Scientist: The target is large ribosomal subunit protein bL21m from Piptocephalidaceae.

Target sequence: MSSSSSSLPADIQEAAQLLREQKNHYAVIEIMGRSFLVTKNDIVVVDHLRHAQVGDILEFDRIREIGSMDYTLYGKPVVDPRMVRVRATVIEEPKSSEIIKIKFKKRKNYHRRLRYRHHYTLLRISEVEMLPAN

Starting binder: GDDDDAPKVALIEISEEEMEALEEAAKAKGLNSKRERMEYVRRQMRKLAEAIEGENDVLFKHPFKAWRDDQ

Co-folded model of the target and the binder:
Amino acid sequence: MSSSSSSLPADIQEAAQLLREQKNHYAVIEIMGRSFLVTKNDIVVVDHLRHAQVGDILEFDRIREIGSMDYTLYGKPVVDPRMVRVRATVIEEPKSSEIIKIKFKKRKNYHRRLRYRHHYTLLRISEVEMLPAN
Amino acid sequence: GDDDDAPKVALIEISEEEMEALEEAAKAKGLNSKRERMEYVRRQMRKLAEAIEGENDVLFKHPFKAWRDDQ
């Protein structure tokens, strides 16, 4: 196992320490190419996650920003995931109202009804935390 | 290069005057909730961070209260 992943560069550790001393945190996470501003207990609506089921706990690896009352660290493009933890629980997989799309072929005197619903995953943010040093 | 090997987190301190200007700009855009104004300010900070040359992370020290009390 490589030991290089067990410690952060010194200047990143200093920034992390400033953030760690803050009381509450928010993050901007990236999910499927979209950014979400989250705090603990927020609900996030995303396009359906096929690999997840209600009750699953997800941990996000792409965190663009981590902030607090007095400090915000902006990553280029993301902050080092070893310093921050953002987790969510899948709470619901709702479907939208039914959408009926009618396809009409005038030459054949028929119409075809397409019925579909958009499928979503609701995530409850359970943790937005700085990870401890080491 | 030793001059380019220095630790590379850029620190930017936002003054209260700059923050007041950002908040007034948010109000002028009709952003009525504190959450909407905070998101506006965050986006402006992101634009500044992206304008800074290099690939270093950017740490903002800011005077605004980005946070609500816990529930």

Colleague: All the structures and shifts in binding here are predictions, not measurements.

Scientist: If the starting design, our baseline, acquires W67F, which way would binding move?

Colleague: Downward, the prediction says. Trp67, in the binder's third helix, lies against the target's Asn24, His25, Tyr26 and Thr39. Phenylalanine only grazes the target's Ser68, so the smaller ring seems unable to fill that patch in this setting. We keep the baseline.

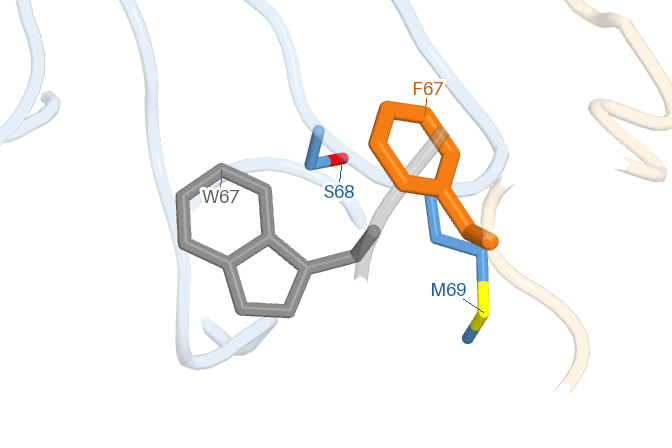
W67F near target Ser68 and Met69, with the old binder overlaid on the new pose, the old side chain gray, the new one orange and target residues blue. The close-ups each come from a single predicted structure, whose polar contacts are dashed; the description keeps to bonds found in a majority of the models.

Scientist: How does V58P/R68N affect recognition of the target?

Colleague: Predicted recognition suffers badly, and no reliable pose emerges. Val58, in the binder's second strand, pairs backbone to backbone with target Tyr74. Proline lacks the amide hydrogen and probably disrupts that pairing. Binder Arg68 only brushed target Thr39, though its replacement may contribute too.

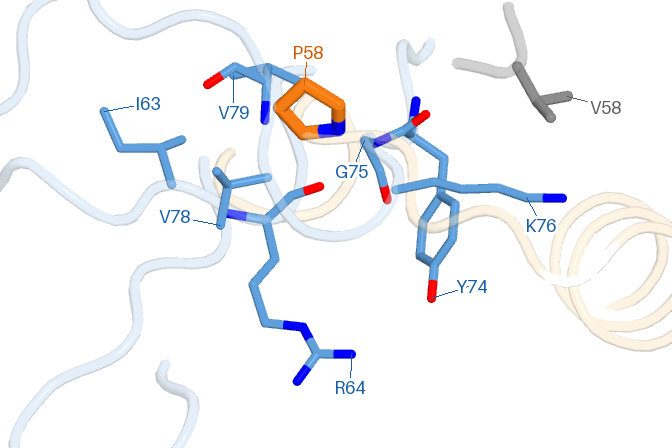
V58P overlaid on the earlier pose, near target Tyr74, Gly75 and Lys76.

Scientist: Should V9L/D57L be considered a gain-of-binding variant?

Colleague: No, it is predicted to be neutral. In the binder's first strand, Leu9 still meets target Asp11 and Ile12 but loses the backbone hydrogen bond to Asp11. In the second, Leu57 trades aspartate's hydrogen bond to the target's Lys76 backbone for nonpolar contact with Leu73 and Val79. Gains and losses may cancel, and neither change is kept.

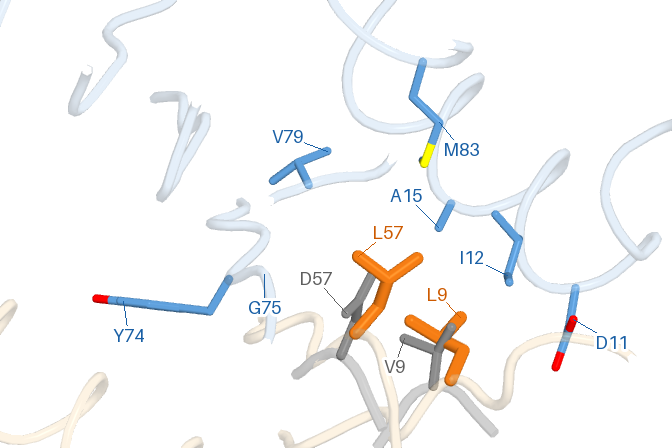
D57L and V9L, with target Asp11, Ile12 and Val79.

Scientist: Where would binding go with K8H/R46I?

Colleague: Down, most likely. Arg46, in the binder's second helix, forms a salt bridge with target Glu65, although it also sits near the like-charged Arg64. Isoleucine keeps only the packing against target Tyr74. Binder His8 loses lysine's faint contact with target Asp11. Either change could be responsible, and both are dropped.

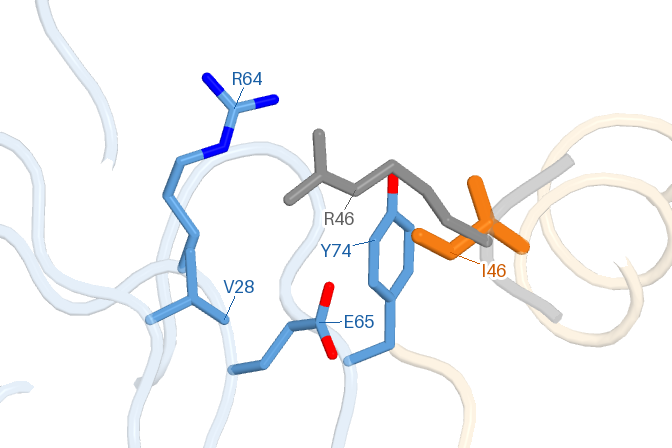
R46I beside target Arg64, Glu65 and Tyr74.

Scientist: Can you help me understand what R46L/E55D does to recognition?

Colleague: It looks essentially the same in the prediction, so the baseline stands. Binder Leu46 also gives up the salt bridge while resting on target Tyr74, and loop residue 55 skims target Lys76 either way. That bridge therefore seems dispensable. Leucine suits a helix better than isoleucine, which might explain the difference, but the accompanying changes differ too.

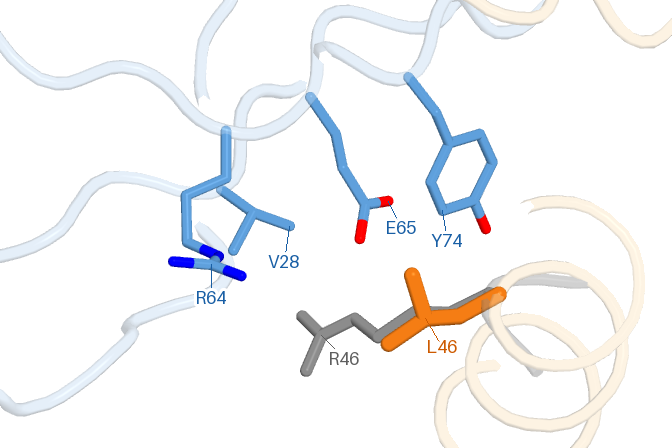
R46L beside target Arg64, Glu65 and Tyr74.

Scientist: Does K61G/A66S count as a gain in binding?

Colleague: No, it brings a large predicted loss, with no dependable pose. The binder's Lys61 lies against target Tyr71, and its Ala66 against target Tyr26. Glycine removes a side chain and may loosen the second strand, while serine makes a small nonpolar contact polar. Their effects can't be separated.

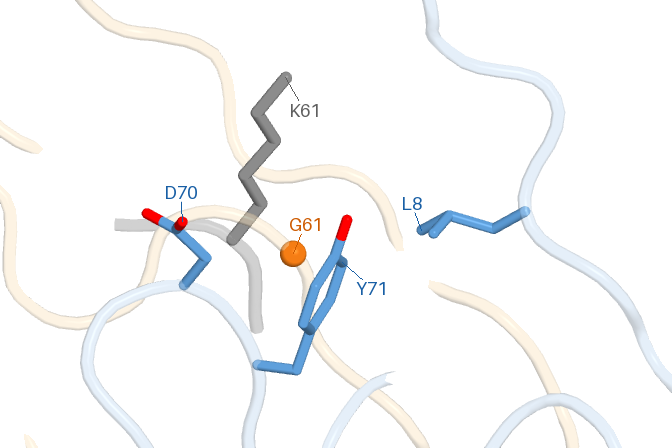
K61G with target Leu8, Asp70 and Tyr71.

Scientist: Suppose the baseline takes on K8Y/V9N. Which way does binding move?

Colleague: Sharply downward, by prediction. Binder Val9 sits against target Asp11 and Ile12, whereas asparagine hardly reaches Ile12, and binder Tyr8 finds no lasting contact. A polar side chain plausibly suits that spot less well than valine or leucine, though Tyr8 may share the blame.

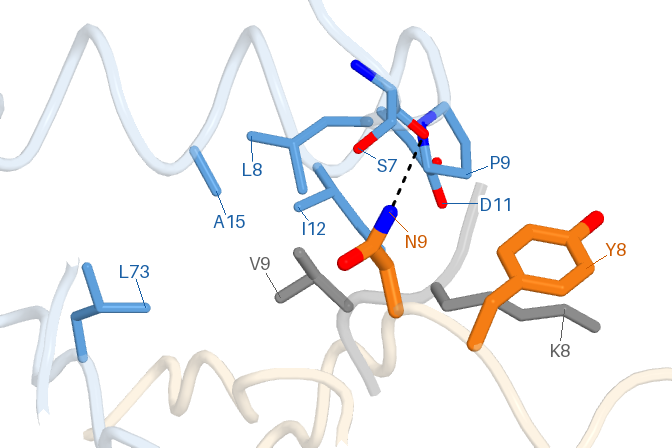
V9N and K8Y near target Asp11, Ile12 and Ala15.

Scientist: What happens to recognition with V58W/H62T/Q71T?

Colleague: It is predicted to suffer greatly. Binder His62, just past the second strand, packs against target Asp70 and Tyr71 and hydrogen-bonds to the Met69 and Tyr71 backbones. Threonine loses all that, keeping only the bonds to target Asp70 and Thr72. Binder Trp58 preserves the strand pairing and reaches target Lys76, while binder Thr71 merely grazes target Met69. Losing the histidine is the likeliest cause, but it isn't isolated.

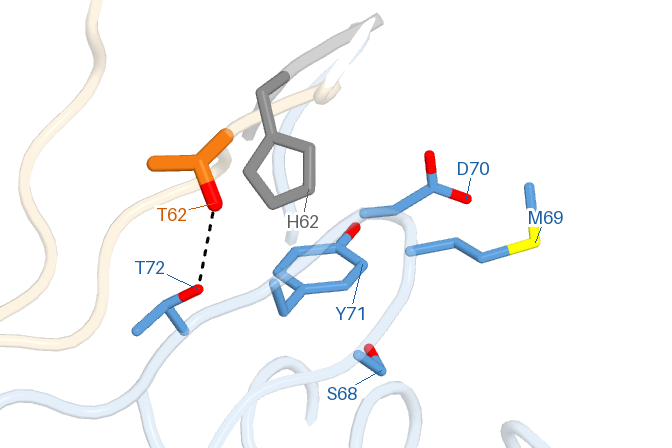
H62T with target Met69, Asp70, Tyr71 and Thr72.

Scientist: Is E39H a gain-of-binding variant?

Colleague: No, computed binding is about level. In the binder's second helix, histidine settles against target Leu37, which glutamate scarcely touched. The extra contact brings no clear benefit, so we keep Glu39.

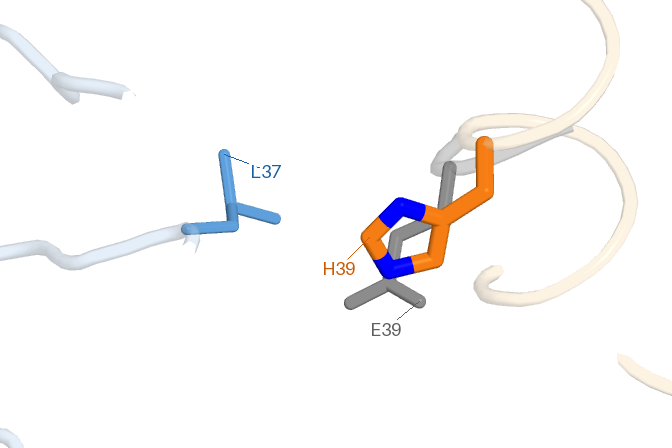
E39H beside target Leu37.

Scientist: If the baseline acquires F60Y, where does binding head?

Colleague: Steeply down, most likely. Binder residue 60 keeps its backbone pairing with target Thr72. Elsewhere, binder Asp57 slips off target Ile12, and Trp67 off target Asn24 and His25. The added hydroxyl may be hard to accommodate, but the contacts don't explain so large a drop.

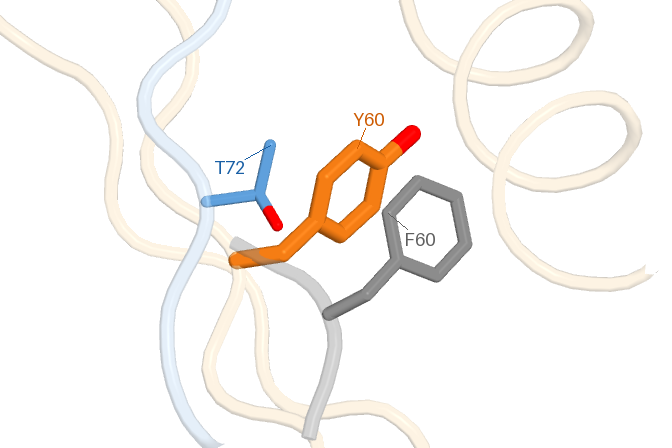
F60Y beside target Thr72.

Scientist: How well does the binder recognise the target with N56D/D57Y/P63N?

Colleague: Predicted recognition improves, and this candidate becomes the baseline. Binder Tyr57 spreads across target Ile12, Leu73, Gly75 and Val79 and hydrogen-bonds to the Asp80 backbone. A large ring with a polar tip seems better suited to that mostly nonpolar pocket than aspartate. Binder Asp56 pairs its backbone with target Lys76, previously a faint contact, and Asn63 brushes target Met69 and Asp70, where proline had no steady partner. The credit belongs to the set.

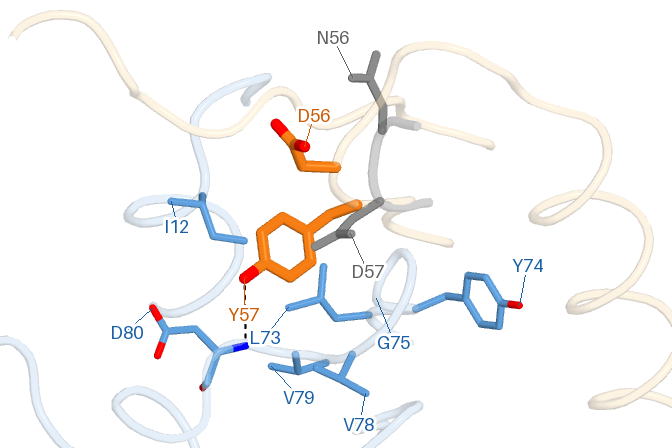
D57Y and N56D with target Ile12, Leu73, Val79 and Asp80.

Scientist: Should we regard E39V/K61P/R68M as gaining binding?

Colleague: No, it is expected to lose binding, so the baseline stays. Binder Val39 pulls back from target Leu37, which Glu39 now packs against. Binder Pro61 keeps lysine's contact with target Tyr71 but loses Leu8, and may distort the strand. Binder Met68 retains target Met69 and adds Asn24, apparently too little to compensate.

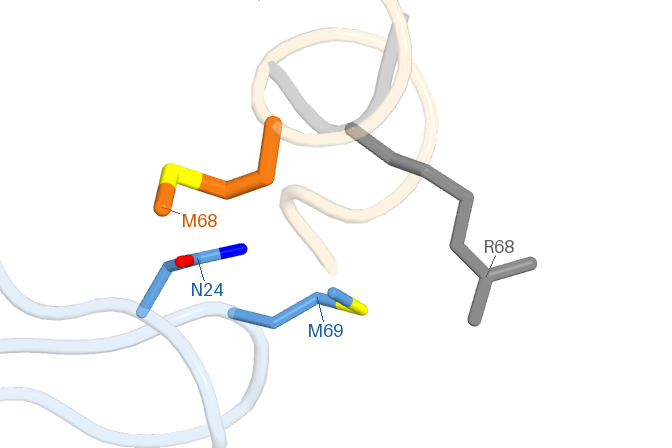
R68M with target Asn24 and Met69.

Scientist: Which direction would binding take with V9L/W67F?

Colleague: Upward, most likely, and both changes join the baseline. Binder Phe67 now covers target Asn24, His25, Tyr26 and Ser68, missing only tryptophan's contact with Met69. Binder Leu9 rests on target Asp11, where valine met Ala10 and Ile12. W67F alone was unfavorable in the starting design, so the changes adopted since, or Leu9, may help the smaller ring fit.

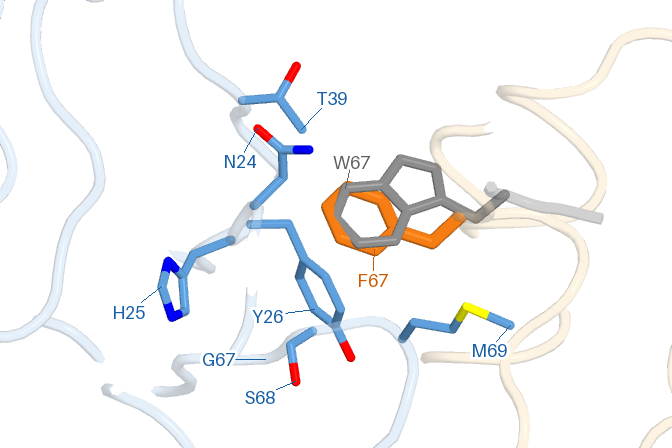
W67F with target Asn24, His25, Tyr26 and Ser68.

Scientist: And the effect of R42W/F67N on recognition?

Colleague: It falls a long way in the prediction. Arg42, in the binder's second helix, lies along target Tyr26, Val28 and Leu37 and forms a salt bridge with Glu65. Tryptophan keeps Val28 and hydrogen-bonds to Glu65, but loses the charge pairing and the Tyr26 and Leu37 contacts. Binder Asn67 holds nothing of phenylalanine's patch. Both changes uncover target Tyr26, and either could be costly.

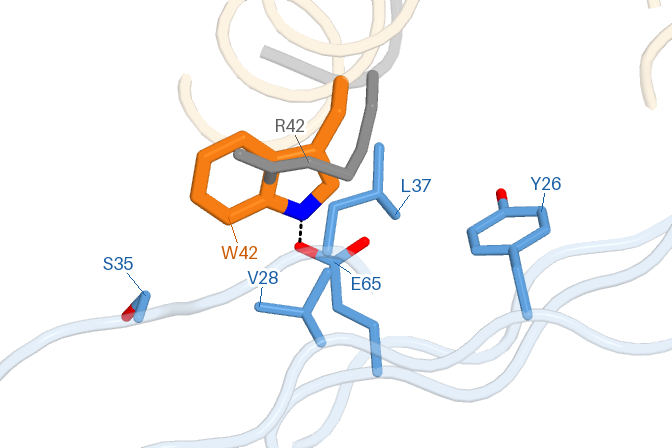
R42W with target Tyr26, Val28, Leu37 and Glu65.

Scientist: Would F60V qualify as a gain-of-binding variant?

Colleague: Yes, it is predicted to gain binding and becomes the baseline. Binder Val60 keeps the backbone pairing with target Thr72, while its side chain packs against Tyr74 instead of Thr72. Binder Val58 also meets target Tyr74, and Leu9 gains target Ile12. Valine favors strands, and since tyrosine fared poorly here, a compact side chain may let the paired strands settle better.

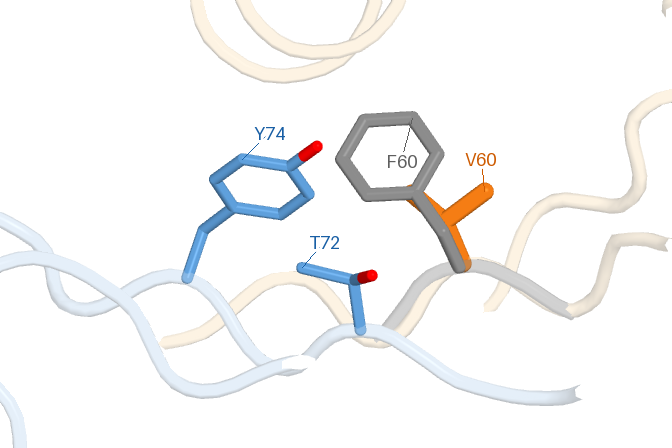
F60V with target Thr72 and Tyr74.

Scientist: With E55K/F64H added, which way would binding move?

Colleague: Far downward, the prediction suggests. Phe64, in the loop before the binder's third helix, now lies against target Tyr26 and Met69. Histidine keeps the packing and backbone bond with Met69 but loses Tyr26, perhaps because it is smaller and more polar. Binder residue 55 still only skims target Lys76, though reversing its charge beside a lysine could also hurt. Neither change is kept.

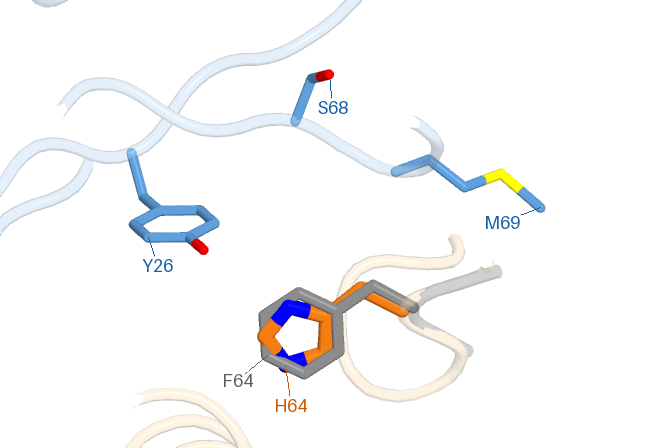
F64H with target Tyr26, Ser68 and Met69.

Scientist: Which design comes out best overall?

Colleague: The one carrying V9L/N56D/D57Y/F60V/P63N/W67F. Its predicted binding is far better than the starting design's, and its interface is modelled with confidence.

Final binder: GDDDDAPKLALIEISEEEMEALEEAAKAKGLNSKRERMEYVRRQMRKLAEAIEGEDYVLVKHNFKAFRDDQ

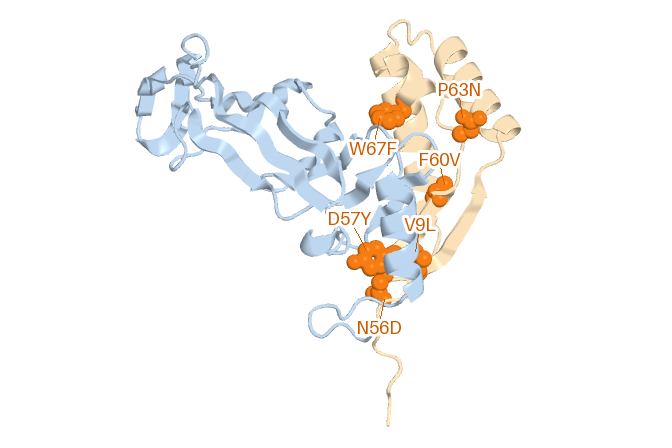
The whole final complex, with the target pale blue, the binder pale orange and side chains that differ from the start as orange spheres.

Scientist: So what does this target want from a binder?

Colleague: The predictions favor an unbroken backbone pairing between binder residues 56 to 62 and the target's stretch from Asp70 to Lys76. Along it, they favor tyrosine at 57 for the pocket around target Ile12, Leu73 and Val79, compact valines at 58 and 60 against target Tyr74, Leu59 and Lys61 against target Tyr71, and His62 for its hydrogen bonds.

Around target Tyr26, they favor aromatic rings at binder positions 64 and 67, plus Arg42, which combines packing with a salt bridge to target Glu65. Binder position 9 appears to want a nonpolar side chain near target Ile12, while 39 and 46 tolerate some variation.

They argue against tyrosine at binder position 60, proline or glycine in the pairing strand, and smaller polar replacements at 9, 62, 64 and 67. Only the first of those warnings rests on a single change; the rest are inferred from combinations.